Scientist: An aspartate in a loop of our target, an SMI1/KNR4 family protein, sits against the nanobody's CDR2.

The target sequence is: MINQLKPTEIIRDEMGCWVHPEYLKYLDDNHADQEWLSQSDWDQLKEHFNIVTTRLYLEGGVSDDLFLEIMDSSDLSKWNPIAPHGFFLIDIGFTEDGAEALFAKEVKAESKEG

The starting nanobody, numbered sequentially rather than by an antibody scheme, is: EVQLVESGGGLVQAGGSLRLSCAASGFDVSKNRSDWYRQAPGKQRVVVASILASGNTYYSNSVKGRFTISRDNAKNTVYLQMNSLKPEDTAVYYCAATELRNRHEPYKYWGQGTQVTVSS

Here is the predicted structure of the unmutated complex.
């Protein structure tokens, strides 16, 4: 059974963070007690949703002053990364070293390239 | 309990140097972001330097080229080397540390501050 992860309305919280509801449900159902996912966990997640993923990072994508401003204020709403072509946002939030935006793209009937 | 203790502040003449230290306990400086902030009298506290878990560093334009943030993981301590000091660098300097909690939610800890006074 394939559970679909579809583009949905993005409503960022008070800190400018957001997580896709179906992605969050998967994490809560399968990984609730984990601080991070192993590569195997990630591979299973991508197979579960039949997606490929890519990330954009705050700490490489903005000026030093904007980076410091965002990290000082804990207000990620000032960062508005653009999804790569064909991708949609599923997670945007802080990391240990900055912030990241996680994007997904559905795998069509074509063969998946590794 | 997380504790951050700053030291190394004092009175120095313009053009001089100081080295601030921030000794951490209950917090691993090698795995988390640490920052130096300063607050001049009557002004808002502002970040001047950050060192990331990766070791990469960031500086505000007002201190870039004069200040260097670093750390010693074995001593669990963060440093701020301040060179070419100016009267406008006069402030209370605070060490801050950020720990990521609950689904990318940052939590920040603060030291009590150390006074730096730069006389002309």

How do they meet?

Colleague: Every structure here is computed, and every binding effect is predicted from those structures rather than measured. That aspartate, D97, hydrogen-bonds with binder A53 and S54. Binder R33, Y37, V47 and Y58 line the target's helical stretch from D64 to D72, while CDR3 covers target M15 and G93 through E96.

Scientist: Does the nanobody gain or lose affinity with N32S and Y58W?

Colleague: It is predicted to lose affinity. Binder N32 only grazes target E96, whereas Y58 rests against target D64, F67 and L68. Tryptophan may be too bulky there, but the variant has no reliable structure to confirm that. The start remains the working design.

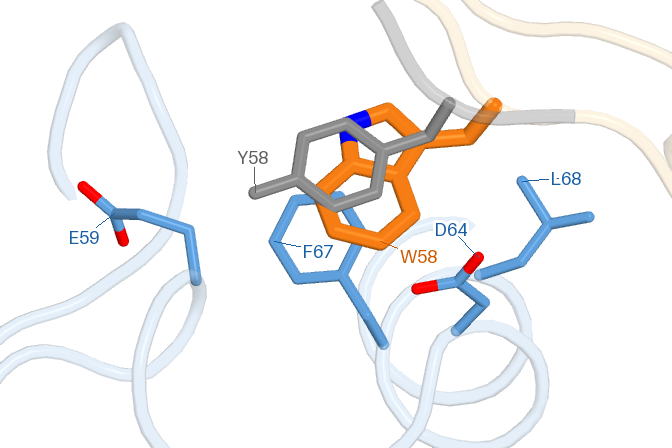
Y58W is shown with the old side chain gray, the new one orange, and target E59, D64, F67 and L68 blue. Throughout, dashed lines are the polar contacts of just the one model drawn; the text counts only contacts that most of the models share.

Scientist: How do R33E and H104E alter the interaction?

Colleague: The predicted interaction is greatly diminished. Binder R33 lies against target M71, and H104 against target G93 and F94. The new contacts are uncertain, but this acidic site may repel the glutamates.

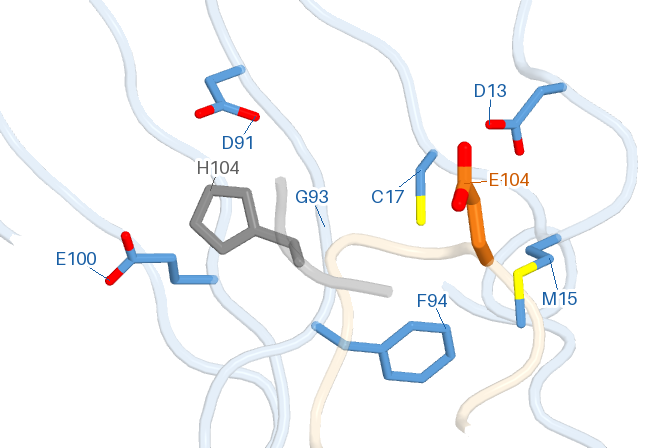
H104E is overlaid on the earlier pose, near target M15, D91, G93 and F94.

Scientist: Do A53T, L100Y and E105W damage the interface?

Colleague: Yes, binding is expected to suffer. Beforehand, the binder's A53 backbone bonds to target D97, L100 nestles against target F94, T95 and E96, and E105 meets target M15. Larger side chains might crowd these loops, though the variant cannot be placed confidently.

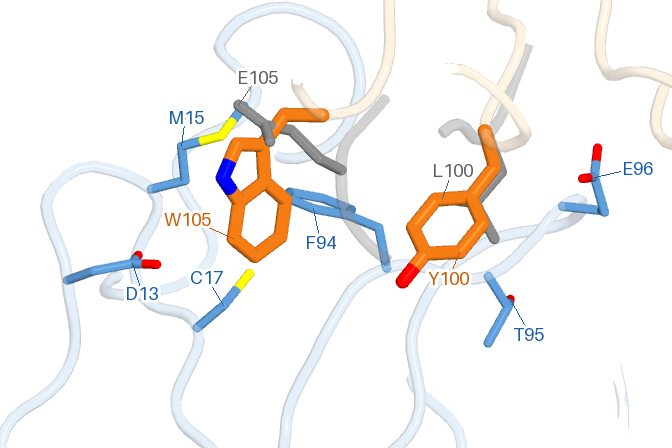
L100Y and E105W are superimposed on the earlier pose beside target M15, F94, T95 and E96.

Scientist: Is affinity gained or lost with K31N, Y58E and L100S?

Colleague: A large loss is predicted, with no dependable binding geometry. Binder K31 hardly reaches target E96, so I suspect the other mutations, which replace side chains covering target F67, L68 and F94 with charged or small polar ones.

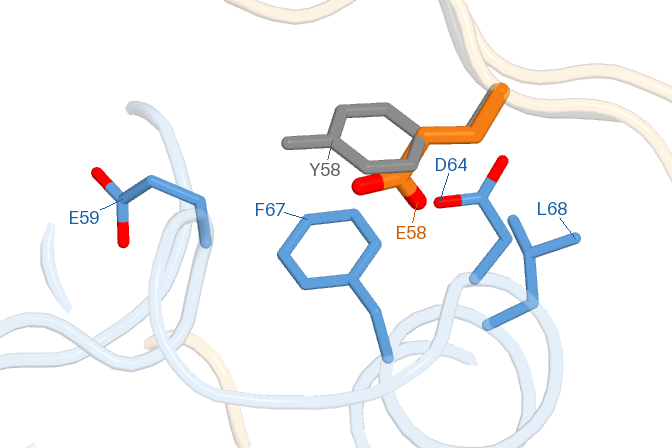
Y58E is laid onto the earlier pose among target E59, D64, F67 and L68.

Scientist: What do S50T, Y59N and L100F do to the interaction?

Colleague: They sharply diminish it in the prediction. Binder S50 and Y59 only skim the helical stretch, while L100 fits against the target's F94 loop. A rigid ring may fit there less well, but the new arrangement is unresolved and any of the mutations could contribute.

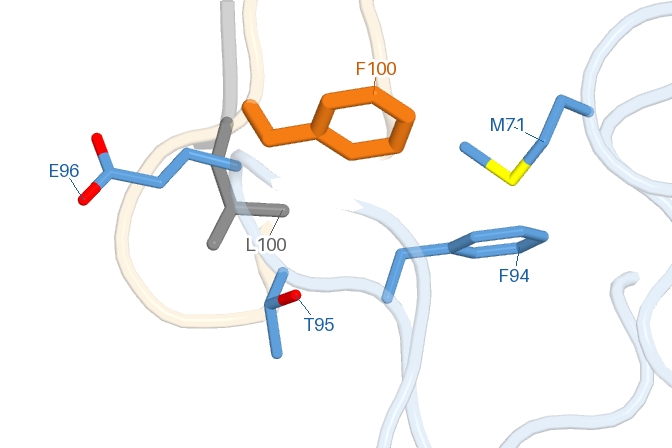
L100F appears with target M71, F94, T95 and E96.

Scientist: Would R33H, A53N and E105Q harm the interface?

Colleague: Yes, predicted binding suffers. The original residues contact target M71, D97 and M15 respectively, and where their replacements settle is unclear. Histidine may lack the reach that lets arginine lie along methionine.

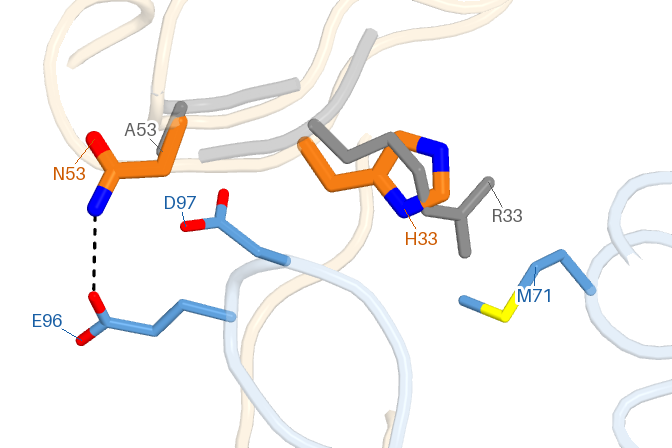
R33H and A53N are drawn near target M71, E96 and D97.

Scientist: Does a design with H104F and P106F gain or lose affinity?

Colleague: Neither, to judge by the prediction, so the working design stays. Binder F104 gives up histidine's contacts with target G93 and F94 and just brushes M15. Binder F106 keeps proline's contacts with target M15 and F94 and adds M71 and S74. Binder K108 also gains a salt bridge to target D72, and the N61 backbone a bond to target D65. Gains and losses may cancel.

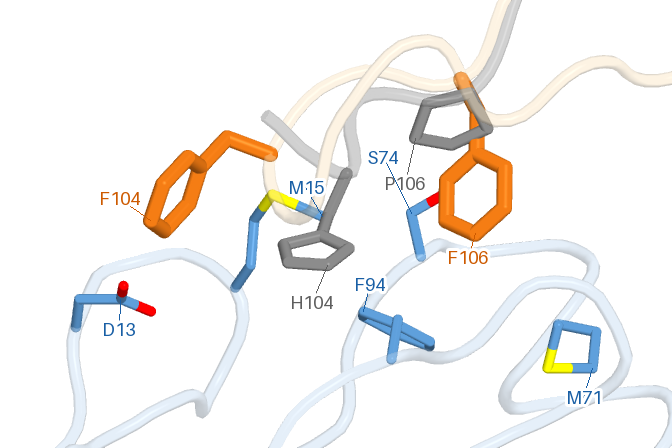
H104F and P106F are shown near target M15, M71, S74 and F94, with the old binder laid onto the new pose.

Scientist: Tell me how L52K and S54R alter the interaction.

Colleague: It is predicted to be much weaker, with no trustworthy pose. Binder L52 leans on target F67 and D97, and S54 hydrogen-bonds to that aspartate. Positive charges look attractive beside it, but these long side chains may spoil the close fit.

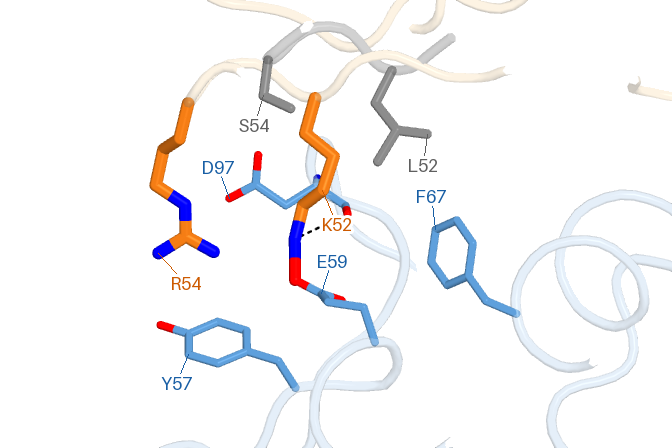
L52K and S54R appear beside target Y57, E59, F67 and D97.

Scientist: Do L52T, A53S and T98S damage the interface?

Colleague: No, binding is predicted to benefit, and this becomes the working design. Binder T52 loses target F67 but still touches D97, to which S53 adds a side-chain hydrogen bond. Binder S98 now grazes target E96, and the Y59 backbone bonds to target D64. The added bonds may help, but no mutation can take sole credit.

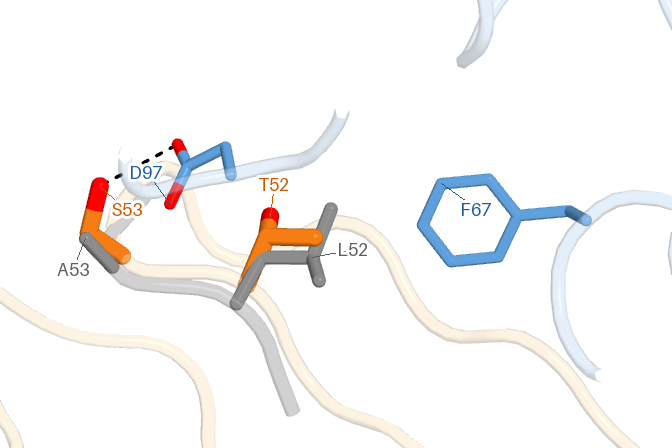
L52T and A53S are shown with target F67 and D97.

Scientist: From there, do T52L and L100K raise or lower affinity?

Colleague: Predicted affinity falls steeply, and the new contacts are unknown. Binder position 52, beside target D97, merely regains its starting leucine. That points toward L100K, which puts a charge where leucine covers target F94.

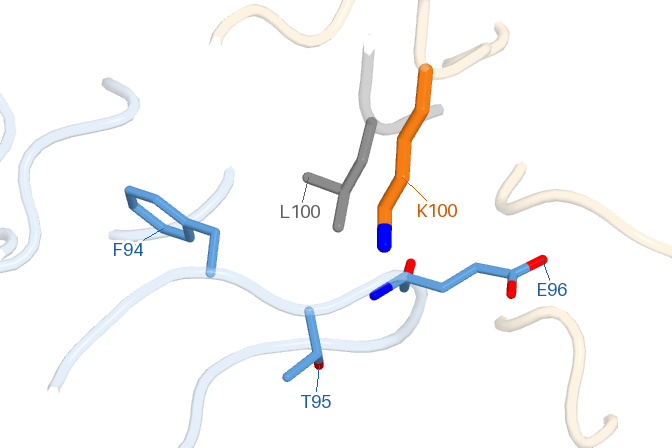
L100K is drawn against target F94, T95 and E96.

Scientist: How do Y58I, H104T and E105F change the interaction?

Colleague: The modelled interaction is diminished. Binder I58 keeps the helical contacts but loses the bond that tyrosine now makes to the target's E59 backbone. T104 gives up histidine's current bond to target D91 and its contacts with C17 and G93. Binder F105 gains target M71 and F94, apparently too little compensation, as binder Y59 and P106 also lose their holds on target D64 and M15.

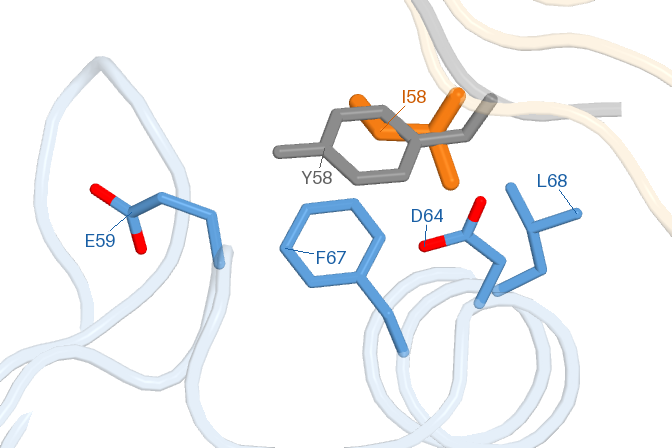
Y58I sits among target E59, D64, F67 and L68.

Scientist: Is the interface harmed by R33Q and S54G?

Colleague: Yes, binding is expected to suffer badly, and no clear arrangement emerges. Glutamine shortens the side chain lying on target M71, and glycine may loosen the CDR2 backbone that bonds to target D97.

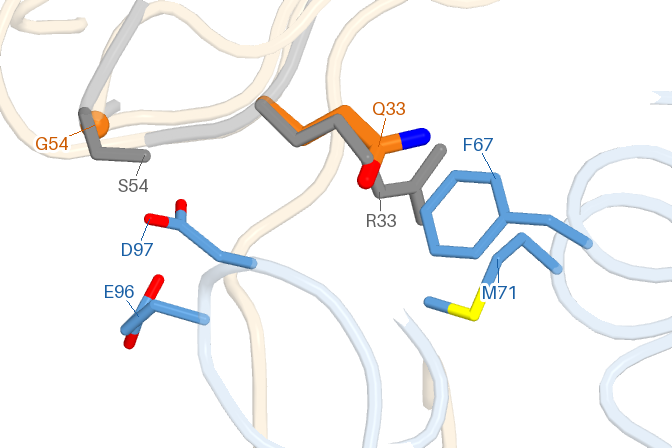
R33Q and S54G are overlaid on the earlier pose near target F67, M71, E96 and D97.

Scientist: Does affinity rise or fall with R33P and L100H?

Colleague: It is predicted to fall a long way. Proline could distort the binder's backbone near target M71, and histidine is a more polar partner than leucine for target F94. Both ideas are inferences, since the variant's placement is uncertain.

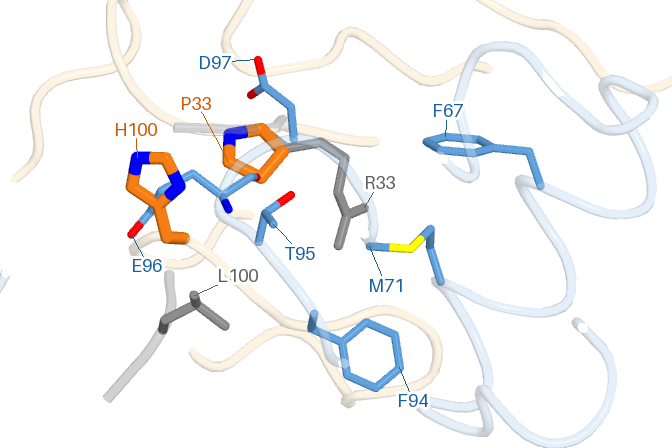
L100H and R33P are superimposed on the earlier pose beside target M71, F94, T95 and E96.

Scientist: How do S53A and Y58V affect the interaction?

Colleague: The predicted interaction is enhanced, and both enter the working design. Binder V58 still meets target D64, F67 and L68, without tyrosine's bond to E59. Binder A53 loses the hydroxyl bond to target D97, keeps the backbone one, and settles against E96, bonding backbone to backbone. Binder T52 gains a bond to target D97 and K108 a salt bridge to target D72, while Y59 loses its bond to target D64. Smaller side chains may let CDR2 seat better.

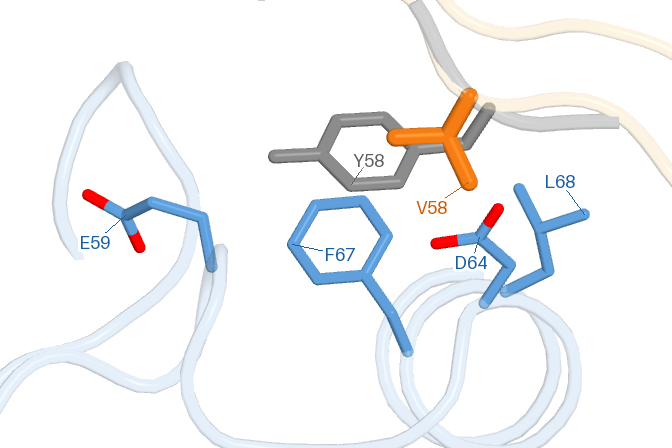
Y58V is shown with target E59, D64, F67 and L68.

Scientist: Would T52L and E105N damage that interface?

Colleague: No, binding is expected to benefit, so both are carried forward. Binder L52 trades threonine's hydrogen bond for broader contact across target E59, F67 and D97. Binder N56 now bonds to target E59, and N61 rests against target D65. Position 105 still just brushes target M15, though shedding its negative charge may help. Leucine's success here also adds to the suspicion on L100K earlier.

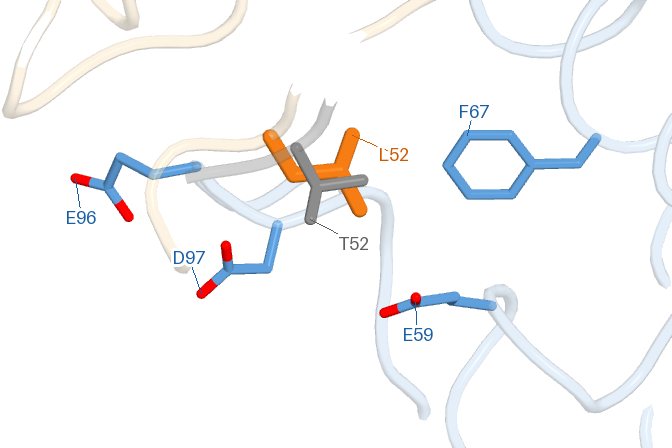
T52L appears among target E59, F67, E96 and D97.

Scientist: Do R33N and S54D bring a gain or a loss of affinity?

Colleague: A large predicted loss, without a credible pose. Binder S54 bonds to target D97 through backbone and side chain, and an aspartate there would probably be repelled. N33 may also be too short to cover target M71.

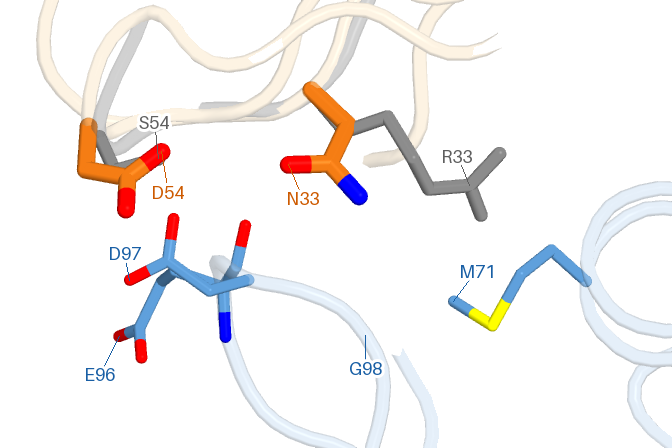
R33N and S54D are laid onto the earlier pose near target M71, E96, D97 and G98.

Scientist: What happens to the interaction with L52R and S54N?

Colleague: It is greatly diminished in the prediction. Arginine replaces a hydrophobic partner for target F67, and asparagine may not match serine's bonding geometry at target D97. The variant's structure is too uncertain to say which matters.

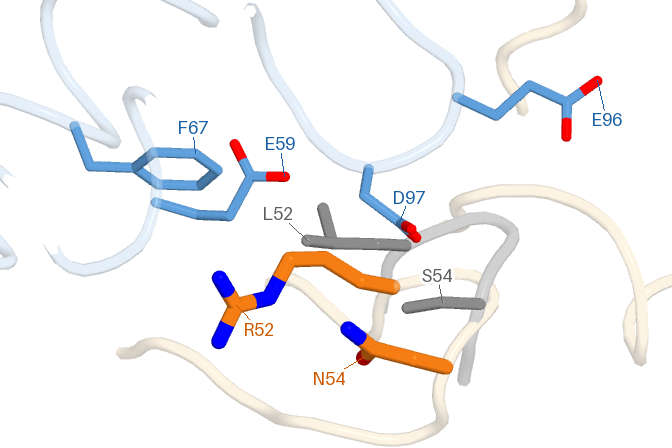
L52R and S54N are drawn with target E59, F67, E96 and D97.

Scientist: Do N56S and R103D hurt the interface?

Colleague: Yes, computed binding suffers, so neither is kept. Binder S56 loses asparagine's hydrogen bond and scarcely reaches target E59. Binder R103 lies against target L27, whereas D103 finds no lasting partner. Both replacements may simply be too short.

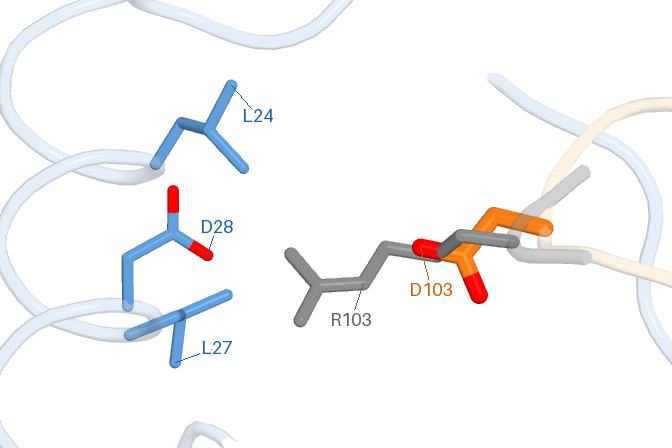
R103D appears beside target L24, L27 and D28.

Scientist: Which design comes out best overall?

Colleague: The working design, which differs from the start by Y58V, T98S and E105N, since positions 52 and 53 have reverted. Its predicted binding is far better than the start's, with moderate confidence in the modelled interface.

Its sequence is: EVQLVESGGGLVQAGGSLRLSCAASGFDVSKNRSDWYRQAPGKQRVVVASILASGNTVYSNSVKGRFTISRDNAKNTVYLQMNSLKPEDTAVYYCAASELRNRHNPYKYWGQGTQVTVSS

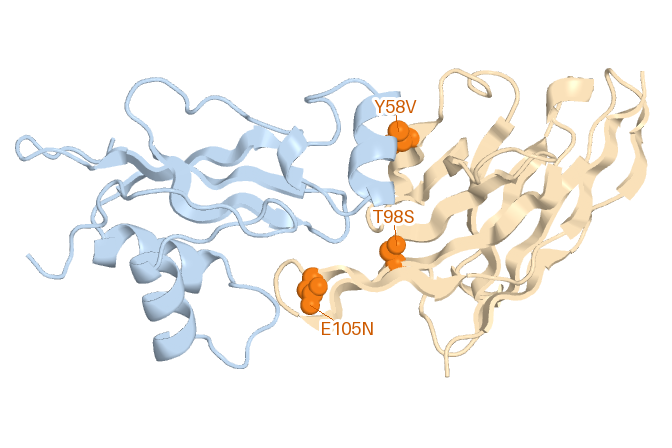
The whole complex shows the target in pale blue and the binder in pale orange, with Y58V, T98S and E105N as orange spheres.

Scientist: So what does this target want from a binder?

Colleague: The predictions favor a compact CDR2 around target E96 and D97, with small A53 and S54 supplying hydrogen bonds, L52 reaching target F67, and N56 bonding to target E59. Along the helical stretch they favor a modest hydrophobic side chain such as valine at binder position 58, and the long R33 against target M71. Binder V47 covers target L68, while binder Y37, N61, K64 and K108 pair with the aspartates there. In CDR3 they favor L100 and P106 against target F94, H104 bonding to target D91, and R103 against target L27.

They disfavor added acidic residues, long basic ones at binder positions 52 and 54, and every tried design that replaces R33, S54 or L100. Because the mutations come in groups, each single-position preference remains an inference.